The target is a helix-turn-helix transcriptional regulator from Enterobacterales, or possibly one domain of it.

Target sequence: MNTTFPLNDDFKPIPINGYLSKNDLCNFFRISRSTLNRWIRNGDIPGPEFIGRIEVGWKPEFLKVSRT

The binder is a nanobody, starting from this sequence: QVQLVESGGGLVQAGGSLRLSCAASGRTSSIKEYGWFRQAPGKEREIVGAINTRPETIYYADSVRGRVTISRDYAQNTVYLQMNSLKPEDTAVYYCAAARRGLIPGGAKPSEYDYWGQGTQVTVSS

Structure prediction before any mutation:
């Protein structure tokens, strides 16, 4: 299902150790956790970064997009 | 596989406008992101902008934001780069690139794109 919602452009999350969480991305894209996980699984967006085996999340630059 | 062919480059006076086209063919259904890059003489290839199909989002580099627009024609499998208020600093070879996974904004690096066109020269005279 193709669902297009307005981006939450005013959302300004505070990164933890320089990284954003899944909740931050869900808030920005206005989507459920399950939709975000599906996007990652399908390769629609990059998965989280890792340092070694520790998942750290997404860099804040990930939110520098606009709607088409 | 996927083939990308750019067109629309040329010589234009400063302040002018130019629209580049990137016609995609082949297994285009596998493409999740298209990117426009440019390379000026003596410089590294740099991203101009990118368009992702899901989420449907567009990224523009700060150096061109407000002066360029990326759009798609889904029926013709073509991606456009409209450039306005062109400056001599915009002189470069412009490349279309495509990736089988979503990359923006984290995918600004050329090494993350799977397919590349041959490039089209844009020259902006003062």
């Amino acid at each position: 299902m193709n669902t297009t919602f307005p981006l939450n452009d005013d959302f300004k999350p505070i990164p933890i150790n320089g990284y954003l969480s899944k909740n931050d991305l869900c808030n920005f894209f206005r989507i459920s956790r399950s939709t975000l996980n599906r996007w990652i699984r399908n390769g629609d967006i990059p998965g989280p970064e890792f340092i070694g085996r520790i998942e750290v999340g997404w860099k804040p630059e990930f939110l520098k997009v606009s709607r088409t | 596989q996927v083939q990308l062919v750019e067109s629309g480059g040329g010589l234009v006076q400063a302040g002018g406008s130019l629209r580049l086209s990137c016609a995609a063919s082949g297994r285009t259904s596998s493409i999740k992101e298209y990117g426009w890059f440019r390379q000026a003489p003596g410089k590294e290839r740099e991203i101009v902008g990118a368009i992702n199909t899901r989420p449907e989002t567009i990224y523009y580099a700060d150096s061109v934001r407000g002066r360029v627009t990326i759009s798609r024609d889904y029926a013709q499998n073509t991606v456009y780069l409209q450039m306005n208020s062109l400056k001599p600093e915009d002189t470069a070879v412009y490349y279309c690139a495509a990736a089988r996974r979503g990359l923006i904004p984290g995918g600004a690096k050329p090494s993350e794109y799977d397919y590349w066109g041959q490039g089209t020269q844009v020259t902006v005279s003062s």

The site combines helical residues, including Phe29, Trp39 and Phe62, with the loop from Gly43 to Pro46 and the tail from Lys64 to Thr68. The nanobody meets it mainly through CDR2 (here positions 51 to 59), along with CDR1 residue Lys32 and CDR3 residues Gly102 and Pro105. Numbering runs sequentially along each chain, without an antibody scheme.

All structures and binding outcomes here are computed, and none has been measured. Each mutant is made from, and compared with, the best design so far.

## Mutant 1: I58T

Is the I58T mutant predicted to hold onto the target as well as before?

Result: No, far less well, and it has no reliable pose. The binder's Ile58 pairs its backbone with target Ser66 and rests against Thr68. Threonine keeps the branched shape but is smaller and more polar, which may weaken that packing in this design.

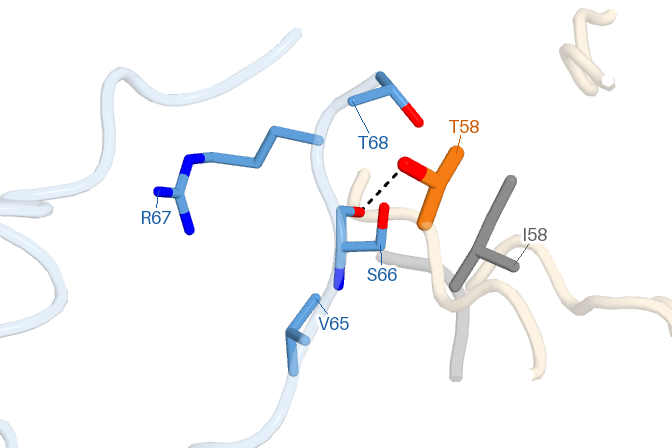
I58T beside target Ser66 and Thr68, with the old side chain gray, the new one orange and target residues blue. Only one of the repeated predictions is pictured each time, with dashes for its possible hydrogen bonds; the discussion ignores those that don't recur across predictions.

## Mutant 2: E56P + P105F

Tighter or looser predicted binding after E56P + P105F?

Result: Looser, with an uncertain placement. Binder Glu56 touches target Thr4 and Thr68 and shares a backbone hydrogen bond with the latter, while Pro105 sits against target Phe62 and Val65. Proline restricts the backbone and lacks an amide hydrogen, and phenylalanine needs more room, so either edit could be responsible.

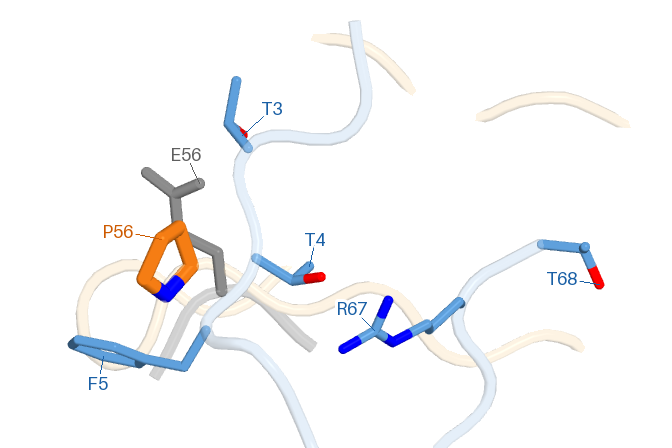
E56P with target Thr4, Arg67 and Thr68.

## Mutant 3: Y59L

Assume Y59L is introduced. Is binding predicted to drop?

Result: Yes, sharply, and no dependable pose emerges. Binder Tyr59 lies against target Lys64. A flat ring offers a broad surface to lysine's long carbon chain, which leucine may be unable to match.

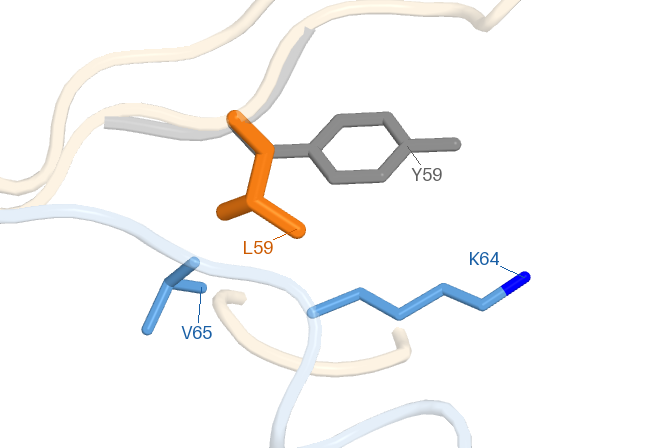
Y59L, overlaid on the earlier design's pose, with target Lys64 and Val65.

## Mutant 4: I58G + G102A

Does the modelled I58G + G102A mutant keep its grip?

Result: No, it fares much worse and cannot be placed with confidence. Both binder positions make backbone hydrogen bonds, Ile58 with target Ser66 and Gly102 with target Gly43. Glycine at 58 removes the side chain that meets the target's Thr68, while alanine at 102 may crowd a close approach. Their effects cannot be separated.

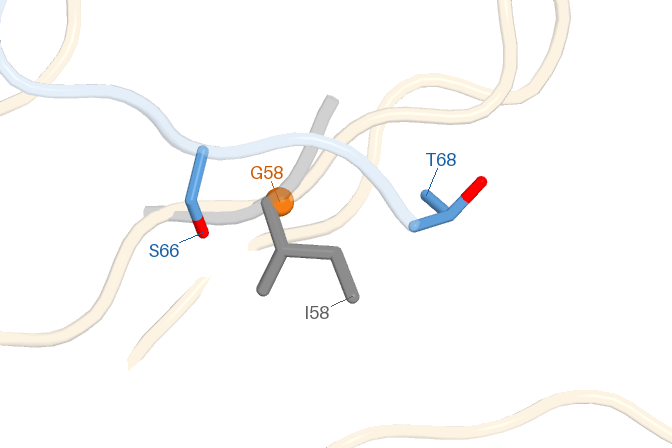
I58G, overlaid on the earlier design's pose, with target Ser66 and Thr68.

## Mutant 5: T57V + P105I

Is binding expected to tighten or loosen after T57V + P105I?

Result: It tightens, and both edits are carried forward. Binder Val57 keeps threonine's contacts with target Leu7 and Val65, replacing a hydroxyl with a methyl that should suit these nonpolar neighbors. Binder Ile105 touches target Glu61 and Phe62, where proline touched Phe62 and Val65. The binder's Ile104 also gains contact with target Ile45. Either edit, or both, may supply the gain.

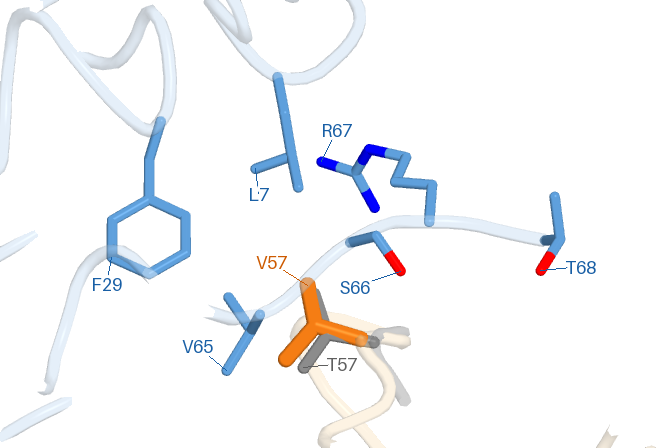
T57V among target Leu7, Phe29 and Val65.

## Mutant 6: G102L + I105L

With G102L + I105L in place, is binding predicted to fall?

Result: Yes, steeply, leaving no trustworthy pose. Leucine adds considerable bulk where binder Gly102 meets the backbone of target Gly43. The other edit reshapes the side chain lying against target Glu61 and Phe62. Crowding at 102 is plausible, but is not tested alone.

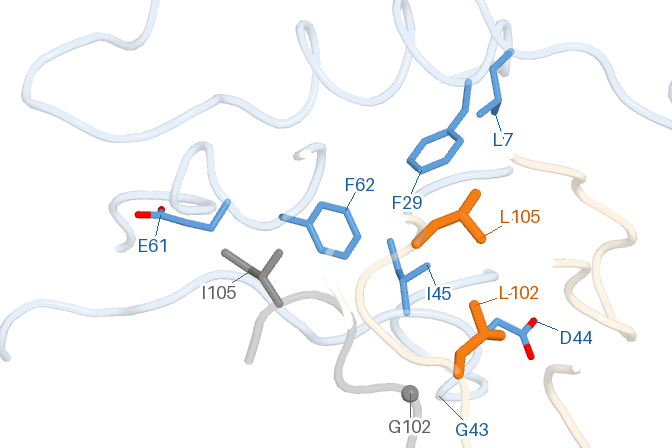
G102L + I105L near target Gly43, Glu61 and Phe62.

## Mutant 7: V57Y + Y59N

Should V57Y + Y59N, as modelled, hold on as well as the best design so far?

Result: No, far less well, and its position is unresolved. Tyrosine puts a large ring where binder Val57 fits against target Leu7 and Val65, while asparagine removes the ring at binder position 59. Either could disturb CDR2's fit along the target's tail.

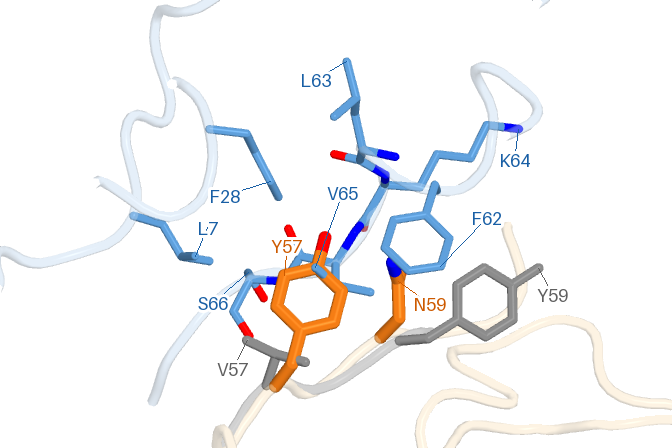
V57Y + Y59N, overlaid on the earlier design's pose, with target Leu7, Lys64 and Val65.

## Mutant 8: Y59N

Tighter or looser in the prediction after Y59N alone?

Result: Much looser, again without a reliable pose. This edit alone is therefore enough for a loss like the previous mutant's. Neither nonpolar leucine nor polar asparagine replaces binder Tyr59, suggesting that its ring matters beside target Lys64.

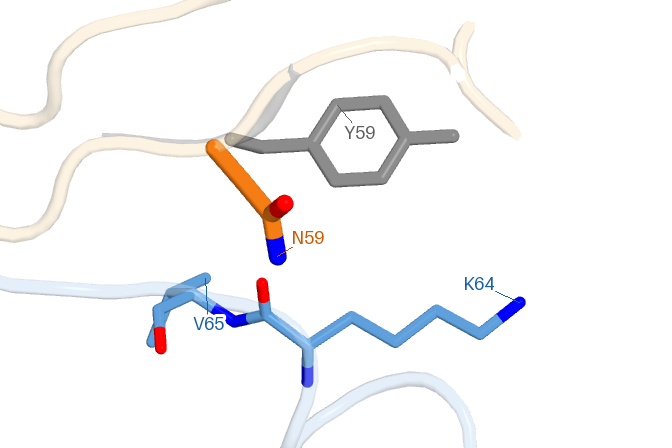
Y59N, overlaid on the earlier design's pose, with target Lys64 and Val65.

## Mutant 9: I58T + I104L

Suppose I58T + I104L is introduced. Does predicted binding drop?

Result: No, it rises, and both edits are kept. Binder Thr58 retains the backbone pairing with target Ser66, adds another hydrogen bond to that residue's backbone and touches Thr68, which Ile58 no longer does in the best design so far. Binder Leu104 meets the same target residues as isoleucine: Ile45, Pro46 and Phe62.

The added bond may help, though neither edit is isolated here. Since I58T fares badly in the starting design, its effect appears to depend on the surrounding sequence.

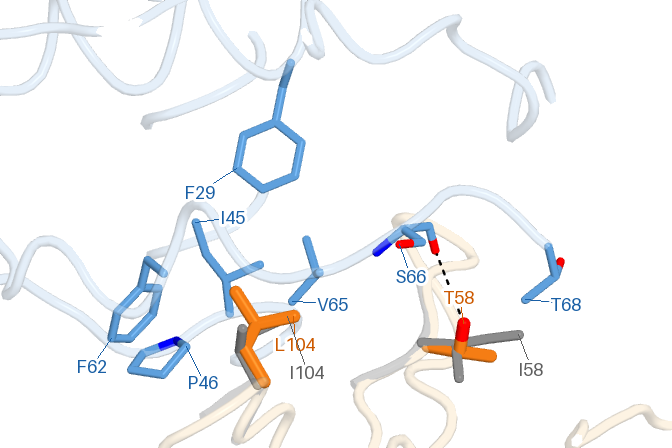
I58T + I104L with target Ile45, Pro46, Phe62, Ser66 and Thr68.

## Mutant 10: I105N

Is the I105N mutant computed to hold on as well as before?

Result: Yes, about as well, so Ile105 stays. Binder Asn105 keeps the contacts with target Glu61 and Phe62 and adds a hydrogen bond to the Glu61 backbone. That bond may offset the loss of nonpolar surface.

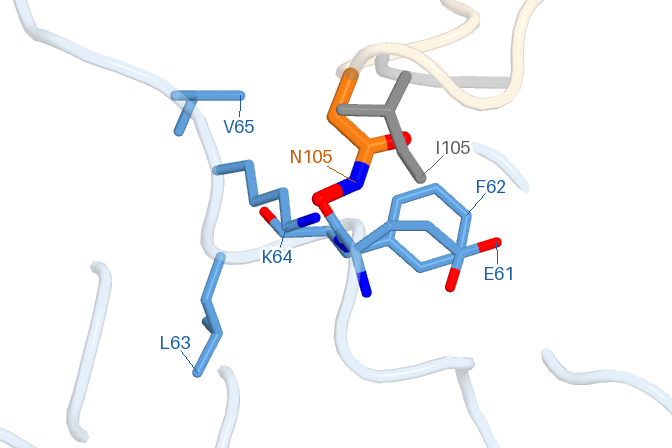
I105N beside target Glu61 and Phe62.

## Mutant 11: P55M + V57Y

Does P55M + V57Y make modelled binding tighter or looser?

Result: Looser. Binder Pro55 nestles against target Phe29, Trp39 and Ile45, whereas methionine keeps only Trp39 and picks up Asp44. Binder Tyr57 reaches target Phe29 but gives up Ser66. Among other shifts, binder Glu56 loses its packing against target Thr68. The two longer side chains may fit this nonpolar patch poorly together.

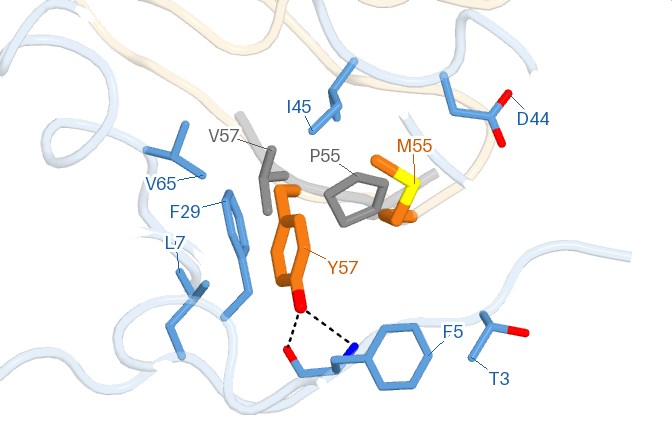
P55M + V57Y around target Leu7, Phe29, Asp44, Ile45 and Val65.

## Mutant 12: V57Y + L104W

If V57Y + L104W is introduced, is binding expected to decline?

Result: Yes. Both rings actually broaden their contacts: binder Tyr57 adds target Thr4, Phe29 and Arg67 while losing Ser66, and binder Trp104 adds target Phe29, Val65 and a hydrogen bond to the Phe62 backbone. However, binder Pro55 loses target Phe29 and Ile45. The rings may be displacing a neighbor that already fits well.

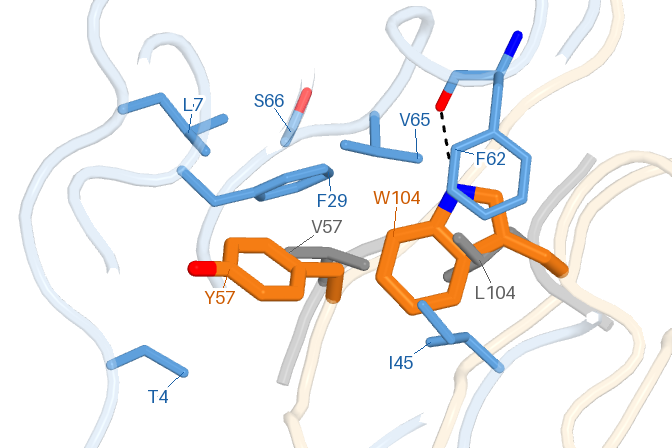
V57Y + L104W around target Leu7, Phe29, Ile45, Phe62 and Val65.

## Mutant 13: T58N + I105L

Does T58N + I105L preserve the predicted hold on the target?

Result: No, the hold weakens. Binder Asn58 keeps the backbone pairing with target Ser66 but loses threonine's extra hydrogen bond and its contact with Thr68. Binder Glu56 also stops packing against that residue. Binder Leu105 still meets target Glu61 and Phe62, so the contacts point toward position 58, without proving it responsible.

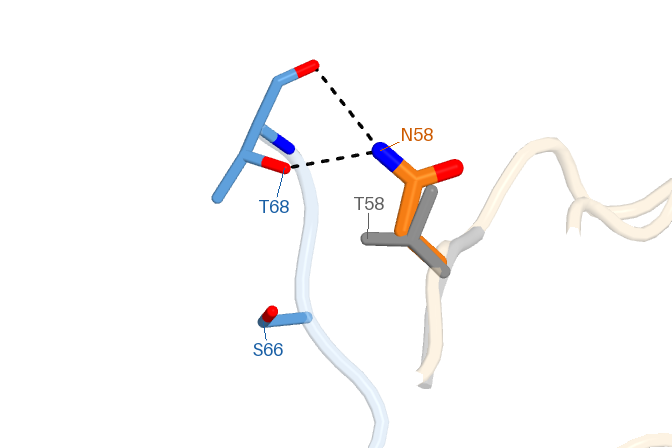
T58N beside target Ser66 and Thr68.

## Mutant 14: V57W

Tighter or looser computed binding after V57W?

Result: Far looser, with no convincing pose. Binder Val57 sits against target Leu7, Val65 and Ser66, in a space probably too small for tryptophan. This agrees with the losses in every mutant carrying tyrosine here.

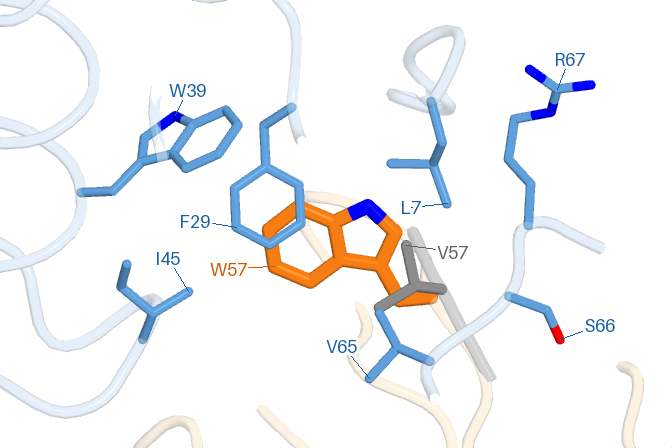
V57W among target Leu7, Phe29, Val65 and Ser66.

## Mutant 15: L104G

Assume L104G is made. Is binding predicted to suffer?

Result: Yes, severely. Binder Leu104 covers target Ile45, Pro46 and Phe62, while glycine only grazes the last two. Removing the side chain probably leaves this hydrophobic patch unfilled and may also make CDR3 more flexible.

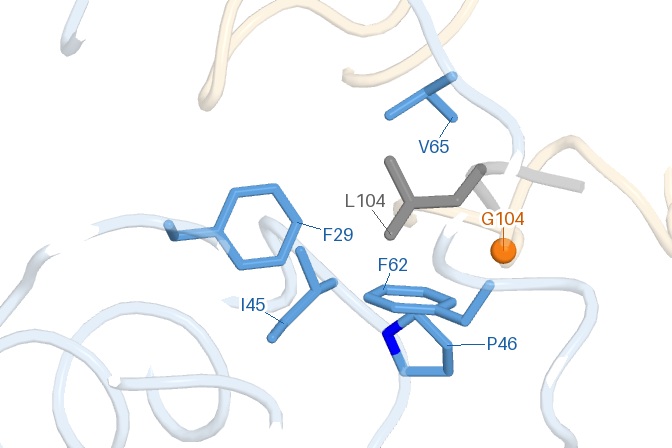
L104G facing target Ile45, Pro46 and Phe62.

## Mutant 16: R101T + I105F

Is R101T + I105F expected to hold on as firmly as before?

Result: No, less firmly. Binder position 101 hardly meets target Gly43 as either arginine or threonine. Binder Phe105 keeps target Glu61 but trades Phe62 for Lys64. Its ring may be too large to sit against the target's Phe62, although an indirect effect of R101T remains possible.

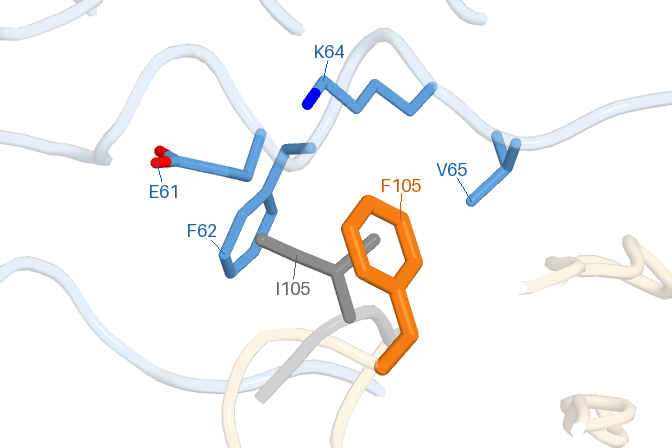
I105F with target Glu61, Phe62 and Lys64.

## Mutant 17: P55I

Is predicted binding tighter or looser after P55I?

Result: Tighter, and the edit is carried forward. Binder Ile55 keeps proline's contacts with target Phe29, Trp39 and Ile45, and its backbone now hydrogen-bonds to target Arg67. Binder Glu56 swaps packing against target Thr68 for backbone hydrogen bonds to it, while binder Val57 and Leu104 lose target Leu7 and Pro46, respectively. Isoleucine plausibly preserves the nonpolar fit while freeing the backbone from proline's ring to pair with the tail.

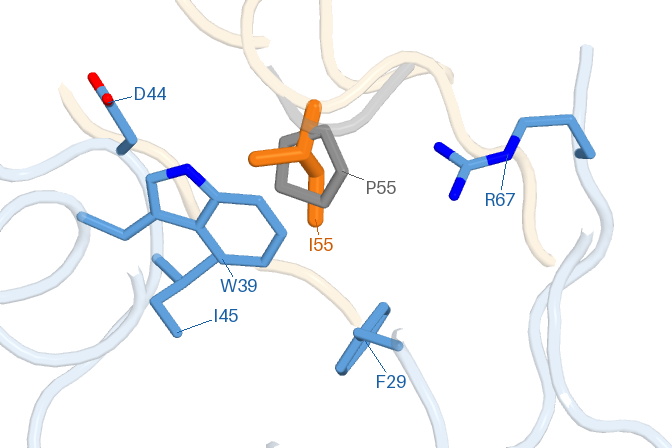
P55I among target Phe29, Trp39, Ile45 and Arg67.

## Mutant 18: I51L

Suppose I51L is added. Does modelled binding fall?

Result: No, it stays about level, and Ile51 is retained. Both binder side chains rest against target Thr68, suggesting that this contact tolerates either branching pattern.

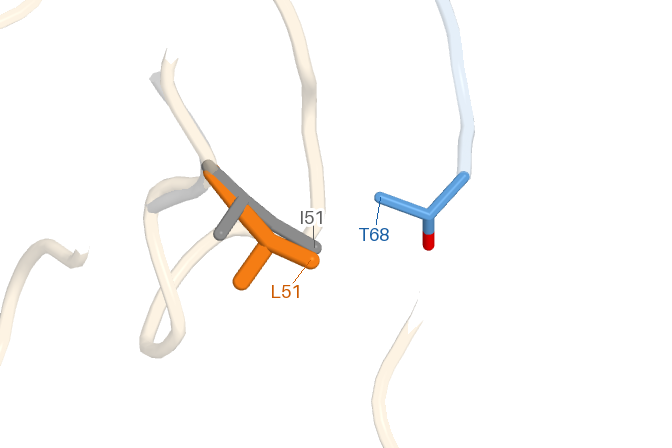
I51L beside target Thr68.

## Mutant 19: R54F

Does the R54F mutant keep its predicted hold?

Result: No, it holds less well. Binder position 54 still touches target Asp44, but phenylalanine removes a positive charge beside that acidic residue, which may explain the loss. Binder Lys32 also gives up its hydrogen bond to the backbone of target Asn42, while gaining contact with Gly43.

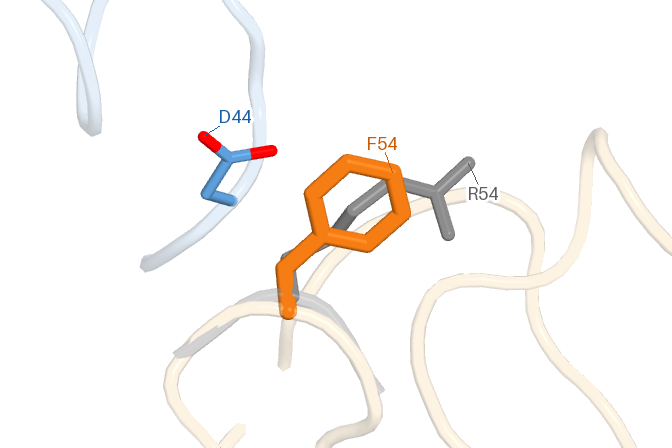
R54F beside target Asp44.

## What this target wants from a binder

The best design overall is mutant 17, carrying P55I + T57V + I58T + I104L + P105I. It has a confidently modelled interface and is predicted to bind far better than the start.

Final sequence: QVQLVESGGGLVQAGGSLRLSCAASGRTSSIKEYGWFRQAPGKEREIVGAINTRIEVTYYADSVRGRVTISRDYAQNTVYLQMNSLKPEDTAVYYCAAARRGLLIGGAKPSEYDYWGQGTQVTVSS

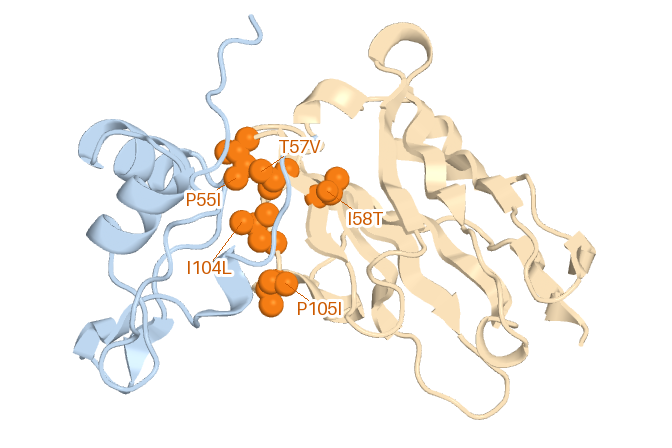
The final complex, with the target pale blue, the binder pale orange and the side chains that differ from the start as orange spheres.

The predictions favor medium-sized nonpolar side chains on the target's hydrophobic surface: binder Ile55 against Phe29, Trp39 and Ile45, binder Val57 against Val65, and binder Leu104 against Ile45 and Phe62. Binder position 105 accepts isoleucine or asparagine, and position 51 isoleucine or leucine.

They also favor backbone hydrogen bonds from binder positions 55, 56 and 58 to the target's tail, with Thr58 suiting the final sequence. Binder Tyr59 is best kept alongside, where it now meets target Val65, and binder Asp62 forms a salt bridge with target Lys64. At the target's loop, the favored design has binder Lys32, Asn52 and Arg54 around Asp44, and binder Gly102 against Gly43.

The predictions disfavor large rings at binder position 57, glycine at 104, leucine or asparagine at 59, and phenylalanine at 54. Proline at 56, side chains at 102 and rings at 104 or 105 are also suspect, though they appear only in combined edits. Throughout, a close fit that preserves neighboring contacts tends to fare better than added bulk.